Interviewer: What is the target, and where does the binder sit?

Designer: It is an HD domain-containing protein from Actinomycetota. The site is a mostly helical surface rich in nonpolar side chains, and the binder is a three-helix miniprotein of 63 residues. Every structure and outcome here is a model's prediction, not an experimental finding.

Interviewer: The target sequence is: MNLRPVHRAERFVRSVFSVAPALEKVEWASSFLTEPEQRLFLRMPSVDQSHSIAVARAVAAHLDQVGLEVSDPDARWLIAAALLHDVGKSVSGLGTYGRVVATVSEALGGSEMGAHWAERSGMTRKVGLYMQYPQLGADLLALAESDERVVAWALEHHLPQEQWTLDKNCALLLQQADDGRLAKT

The starting binder is: SPLSKEERYNIASDYIVAQFGGHPDLVAELKDISFEMVNTDDKAKFIDLAFEMMDVLEEFAKQ

In silico complex, binder last:
């Protein structure tokens, strides 16, 4: 038996209104992000935004594992890293075209941006990441002038632990939160 | 010394031509977006324009 169109419209309207609680969570997330970083985050599909917020909340709730509290200035980069680690998925569907956009953007950003990209590119070749969304996300975050550790986590979050350049305890916290191995709240 | 806006635009423009030289309408559109990107000091606008460039390439890929 097929559902009537009116019942489908009511379910659609109900799902749109249930997005409102996600908007309040987006406000919380935005408090840890710079304006350019907020634009990158908001370009992610809303399902990915919701996942990244859940990861960030799990990180915030377990900052004691790295000797931090949410109020600590050094905790901000960890929450931002959790929020932004999948930002490269926005461009990963094109592969080659995503690399074109990144290359053009690097050239246009100027000599300071060029030197910054060159160092990141070298690290990427060293760790073997060159055709996937983590590299594209890292490139976007570097353009946004994110903390170097936020850029590094976007790049490294799929790498084996022995290839991480970040502090291992911080990277473990981020990985465990992303894998759903931490209690949220 | 840092590259001028003109020098950065020319590097990006040459790269676009090298990648898509057989598609003059695409090249023109990508160059127009690149010109706006090099002339903005607003990093949020810069990123929005980069995604506009992605949208143009996605539309091109459908053909």
């Amino acid at each position: 038996m097929n559902l009537r169109p009116v019942h489908r419209a009511e379910r659609f309207v109900r799902s749109v209104f249930s997005v409102a609680p996600a908007l309040e969570k987006v406000e919380w997330a935005s408090s840890f992000l710079t304006e350019p970083e907020q634009r990158l985050f908001l370009r992610m599909p809303s399902v990915d935004q919701s996942h990244s917020i859940a990861v960030a909340r799990a990180v915030a709730a377990h900052l004691d594992q790295v000797g931090l509290e949410v109020s600590d200035p050094d905790a901000r980069w960890l929450i931002a890293a959790a929020l932004l680690h999948d930002v490269g998925k926005s461009v990963s569907g094109l592969g080659t075209y995503g690399r074109v956009v990144a290359t053009v953007s690097e050239a246009l950003g100027g000599s300071e941006m060029g030197a910054h990209w060159a160092e990141r590119s070298g690290m990427t070749r060293k760790v073997g990441l060159y055709m996937q969304y983590p590299q594209l996300g890292a490139d976007l975050l570097a353009l946004a002038e994110s903390d170097e550790r936020v850029v590094a986590w976007a790049l490294e979050h799929h790498l084996p632990q022995e290839q991480w350049t970040l502090d291992k305890n911080c990277a473990l916290l981020l990985q465990q939160a992303d894998d759903g191995r931490l209690a949220k709240t | 010394s840092p590259l001028s806006k003109e020098e950065r635009y020319n590097i990006a423009s040459d790269y676009i031509v090298a990648q898509f030289g057989g598609h003059p309408d695409l090249v023109a559109e990508l160059k127009d977006i690149s010109f706006e990107m090099v002339n903005t000091d607003d990093k949020a606008k810069f990123i929005d324009l980069a995604f506009e460039m992605m949208d143009v390439l996605e539309e091109f890929a459908k053909q």

The first candidate has threonine in place of Met37 and tyrosine in place of Met54. What happens?

Designer: Met37, on binder helix 2, touches target Ser105 and Leu108, while Met54, on helix 3, meets target Val91, Leu94 and Val101. The candidate comes out behind in the prediction, so the starting design stays. No reliable binding arrangement emerges. Flexible methionines may fit better than a short polar branch or a bulky ring, but the effects cannot be separated.

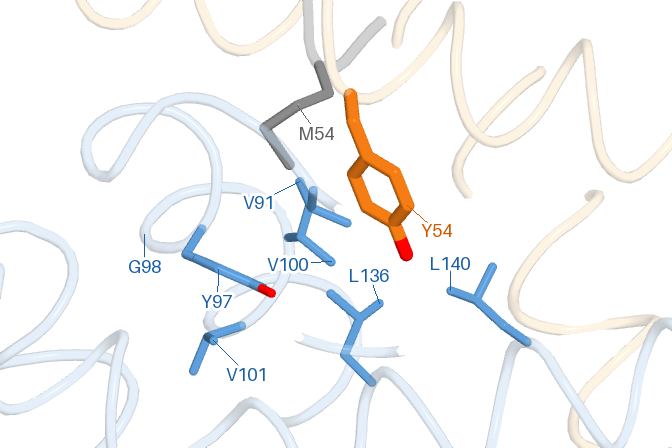
Tyrosine (orange) in place of binder Met54 (gray), with target residues in blue, including Val91, Tyr97 and Val101. Here and below, any dashes link polar atoms that lie close in one sampled model; the description keeps to bonds found in a majority of the models.

Interviewer: What about methionine in place of Ile16?

Designer: Ile16, on helix 1, rests against target Val104. This one comes out ahead in the prediction and becomes the best design so far. Met16 still meets Val104, but the binder shifts. Its Phe20 trades target Tyr97 for Phe12, its Phe46 and Ile47 reach target Trp117, and its Ala44 leaves target Arg39. An unbranched side chain may let the helices settle differently.

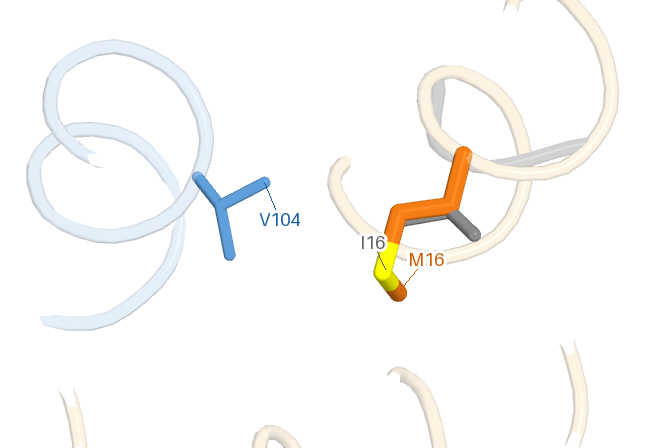
Methionine in place of binder Ile16, beside target Val104.

Interviewer: And serine in place of Arg8, with leucine in place of Ala18?

Designer: Both are on helix 1. Binder Arg8 lies against target Leu108 and hydrogen-bonds to its backbone, while Ala18 has no consistent partner. The pair falls far behind in the prediction and is dropped. The binder's placement becomes uncertain, plausibly because serine is too short for that bond, though the leucine may contribute.

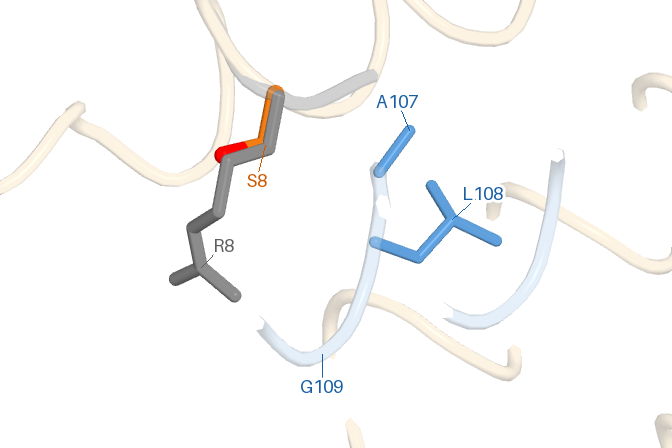
Serine in place of binder Arg8, with target Ala107, Leu108 and Gly109.

Interviewer: How does asparagine in place of Gln19 fare?

Designer: Gln19, on helix 1, only grazes the target's Arg8 and Phe12. The prediction puts this candidate far behind the best design so far, with no dependable placement. Asparagine is the same amide one carbon shorter, and such faint contacts do not explain the loss.

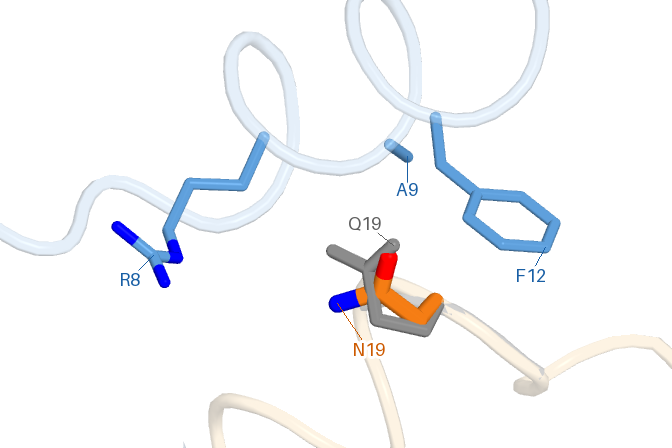
Asparagine in place of binder Gln19, with target Arg8, Ala9 and Phe12.

Interviewer: What does glutamate in place of the binder's Arg8 do?

Designer: That arginine supplies the hydrogen bond to target Leu108. Alone, this substitution comes out far behind in the prediction, leaving the binding arrangement unresolved. Glutamate reverses the charge and cannot donate a hydrogen bond to a backbone carbonyl, which suggests that the arginine helps anchor helix 1.

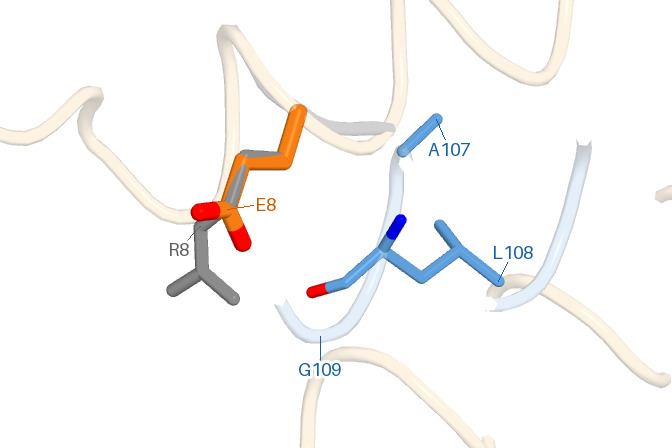
Glutamate in place of binder Arg8, with target Ala107, Leu108 and Gly109.

Interviewer: Next is leucine in place of Ala12, with leucine in place of Met37.

Designer: Ala12, on helix 1, touches target Leu108, and Met37 touches both that residue and target Ser105. In the prediction, the candidate lands far behind, and the binder cannot be placed with confidence. A larger residue at 12 might crowd Leu108, or a branched one at 37 might fit poorly.

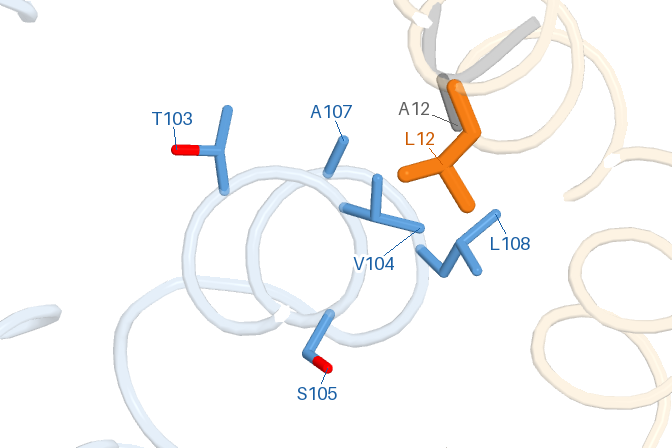
Leucine in place of binder Ala12, with target Val104, Ala107 and Leu108.

Interviewer: What about glutamine in place of Met54?

Designer: In the best design so far, Met54 lies against target Gly98, Val101 and Met123. Glutamine comes out far behind in the prediction, without a trustworthy arrangement on the target. It is similar in length to methionine, so the likely problem is a polar amide in a greasy patch.

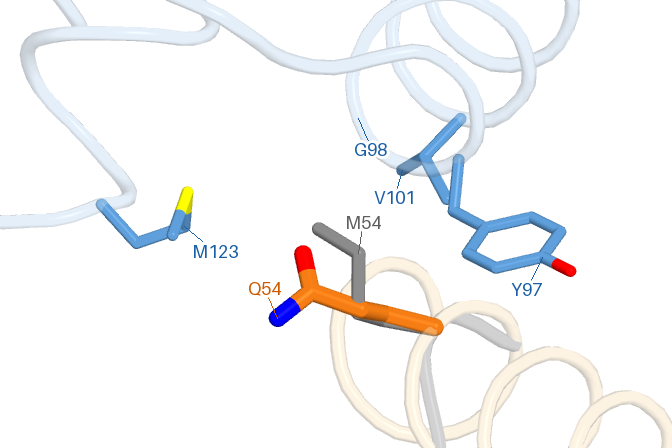
Glutamine in place of binder Met54, with target Tyr97, Gly98, Val101 and Met123.

Interviewer: And isoleucine in place of Tyr15, plus valine in place of Leu57?

Designer: Tyr15, on helix 1, covers target Val100, Thr103 and Val104. Leu57, on helix 3, meets target Tyr97 and Val100. The pair comes out behind in the prediction and is not kept. The binder shifts, with Ile15 retaining only Val104, Val57 meeting target Tyr97 and Val101, and binder Phe46 losing target Met113 and Trp117. The smaller side chains probably cover this helix less well.

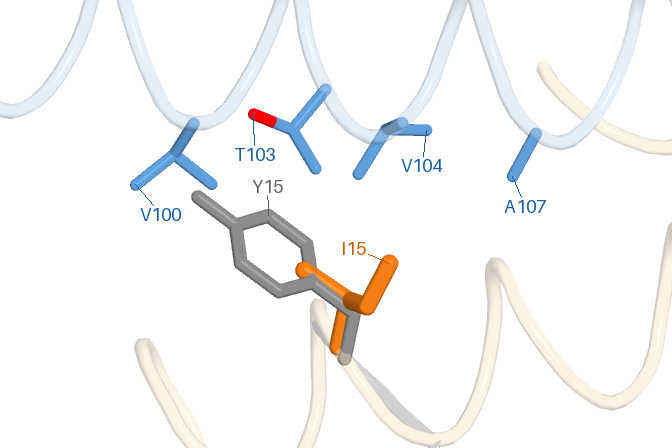
Isoleucine in place of binder Tyr15, with target Val100, Thr103, Val104 and Ala107.

Interviewer: What follows from glutamate in place of Ala18 and asparagine in place of Phe51?

Designer: Ala18 makes no lasting contact, while Phe51, on helix 3, leans on target Met123 and Thr124. This candidate comes out ahead in the prediction, and both substitutions carry forward. Glu18 also lacks a regular partner, Asn51 only brushes those target residues, and binder Ile47 gains target Arg120 and Thr124. Removing the ring may let helix 3 sit closer, or glutamate may suit an exposed position. Neither can take sole credit.

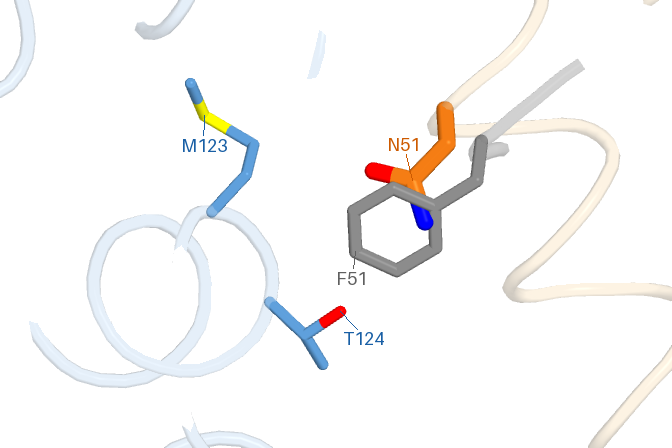
Asparagine in place of binder Phe51, with target Met123 and Thr124.

Interviewer: How about proline in place of Phe20, with arginine in place of Gln63?

Designer: Phe20, on helix 1, contacts target Tyr97 and Val100, and Gln63, at the binder's tail, skims the target's Arg8. Together the substitutions come out far behind in the prediction, with no clear binding position. Proline removes an aromatic ring and tends to disrupt helices, making it the likelier cause, though it is not isolated.

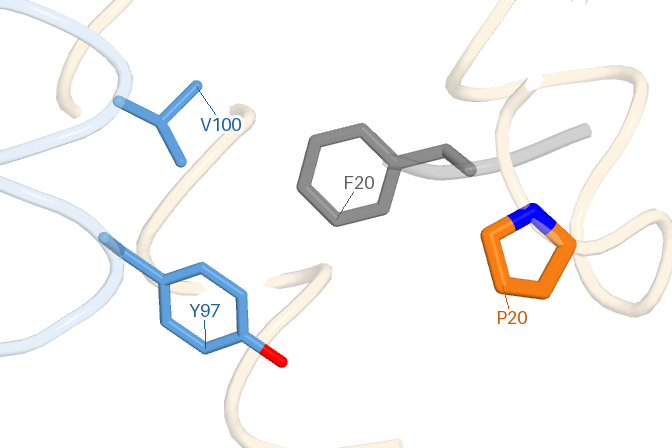
Proline in place of binder Phe20, with target Tyr97 and Val100.

Interviewer: And alanine in place of Ser34?

Designer: Ser34, on helix 2, touches target Leu108. The candidate comes out about level in the prediction, so serine stays. Alanine makes lighter contact with Leu108, and the result suggests that the hydroxyl contributes little.

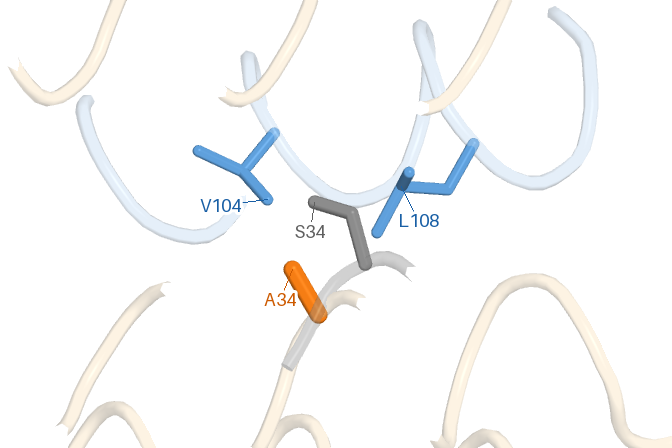
Alanine in place of binder Ser34, with target Val104 and Leu108.

Interviewer: What does methionine in place of Ala50 do?

Designer: Ala50, on helix 3, touches target Trp117. The prediction puts methionine ahead, making this the best design so far. Met50 keeps Trp117 and extends to target Met123, Thr124 and Val127, while binder Asn51 gains a hydrogen bond to Thr124. The longer side chain probably fills nonpolar space that alanine leaves empty, outweighing lost contacts with target Met113 and Arg120.

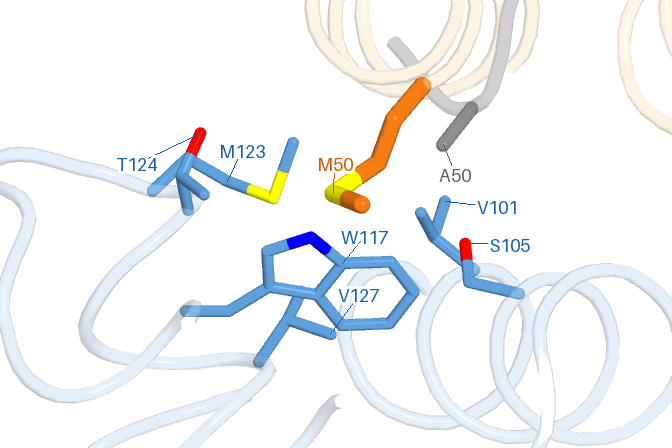
Methionine in place of binder Ala50, with target Trp117, Met123, Thr124 and Val127.

Interviewer: Next is aspartate in place of binder Arg8, with proline in place of Met50.

Designer: Arg8 bonds to target Leu108, and Met50 occupies the patch beside target Trp117. This pair ends up far behind in the prediction. The binder shifts, Asp8 merely grazes target Ala107 and Leu108, and Pro50 misses target Met123, although the backbone of binder Phe46 gains a hydrogen bond to Trp117. Losing the arginine's bond and straining helix 3 could both matter.

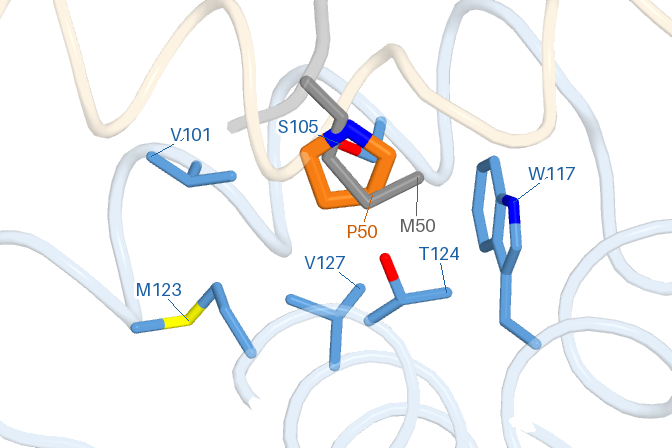
Proline in place of binder Met50, with target Trp117, Met123, Thr124 and Val127.

Interviewer: What about arginine in place of Met50 and isoleucine in place of Leu57?

Designer: Met50 reaches target Trp117, Met123, Thr124 and Val127, and Leu57 meets target Tyr97 and Val100. The candidate comes out far behind in the prediction. Arg50 touches target Val101 and Trp117 and hydrogen-bonds to Thr124, but loses Met123 and Val127. Binder Asn51 loses its own bond to Thr124, and Ile57 gives up Val100. Burying a charge is probably costly, though the isoleucine may share the blame.

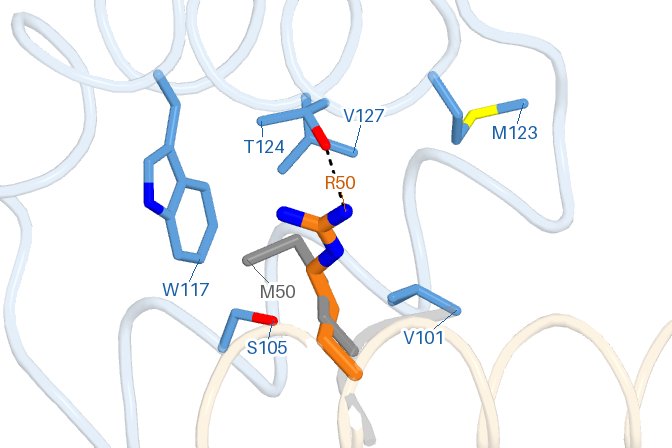
Arginine in place of binder Met50, with target Val101, Trp117, Met123 and Thr124.

Interviewer: How does asparagine in place of Gln19 fare on the current design?

Designer: Gln19 now just brushes target Phe12. This time the prediction comes out about even, and glutamine is retained. Asn19 brushes Phe12 too. Since the same substitution falls far behind on an earlier design, the intervening changes may make the interface more tolerant, but the local contacts do not explain the difference.

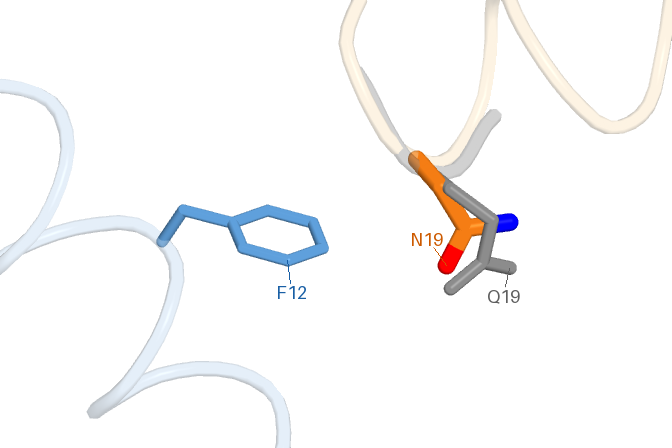
Asparagine in place of binder Gln19, beside target Phe12.

Interviewer: And glutamate in place of Met54, with leucine in place of Phe60?

Designer: Met54 sits against target Tyr97, Gly98, Val101 and Met123, while Phe60, further along helix 3, meets target Phe12. The prediction leaves this pair far behind. Leu60 still reaches Phe12, but Glu54 keeps only Met123, and binder Asn51 loses its hydrogen bond. A charge in this nonpolar patch is the likelier cause, consistent with the result for glutamine alone.

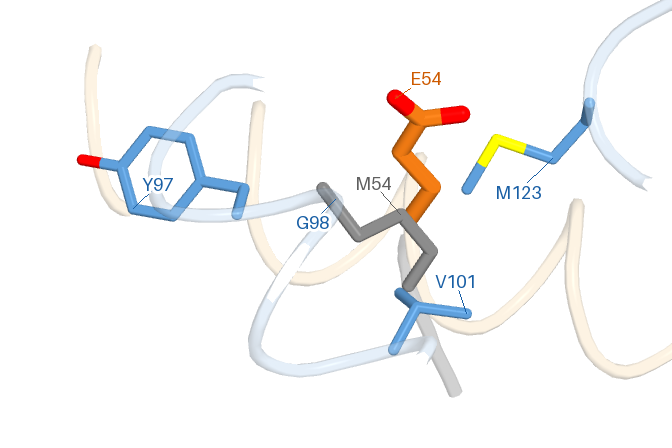
Glutamate in place of binder Met54, with target Tyr97, Gly98, Val101 and Met123.

Interviewer: Which design is best overall?

Designer: The one carrying Met16, Glu18, Met50 and Asn51, which comes out far ahead of the start in the prediction. Its sequence is: SPLSKEERYNIASDYMVEQFGGHPDLVAELKDISFEMVNTDDKAKFIDLMNEMMDVLEEFAKQ

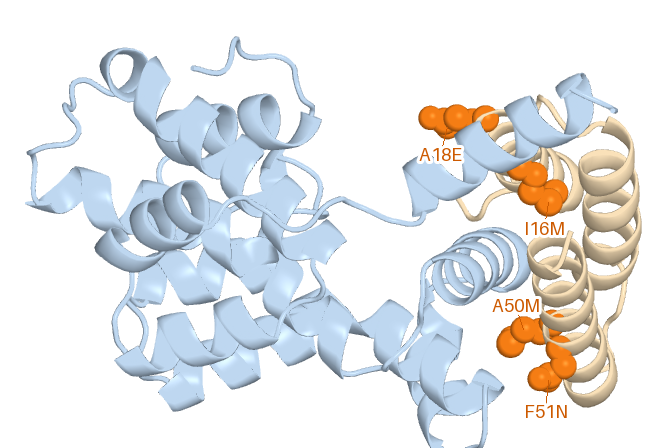
The whole final complex, with the target pale blue, the binder pale orange and the side chains that differ from the start as orange spheres.

Interviewer: So what does this target want from a binder?

Designer: The final interface is modelled with confidence, and the predictions favor broad nonpolar coverage of the target helix from Tyr97 to Gly109. Binder Tyr15, Met16, Phe20, Met53, Met54 and Leu57 cover its valines, while binder Ala12, Met37, Val38 and Phe46 surround its Leu108. Binder Arg8 adds a hydrogen bond to that leucine's backbone.

Single substitutions give the clearest support for arginine at binder position 8 and flexible, nonpolar methionine at 16, 50 and 54. Met50 reaches the patch around target Trp117 and Val127, with the small polar Asn51 beside it bonding to target Thr124. Paired substitutions suggest, less firmly, keeping binder position 12 small and positions 15 and 20 aromatic. The predictions disfavor acids at 8, polar or charged groups at 54 and, with the same caution about pairs, arginine at 50 and proline in the contacting helices.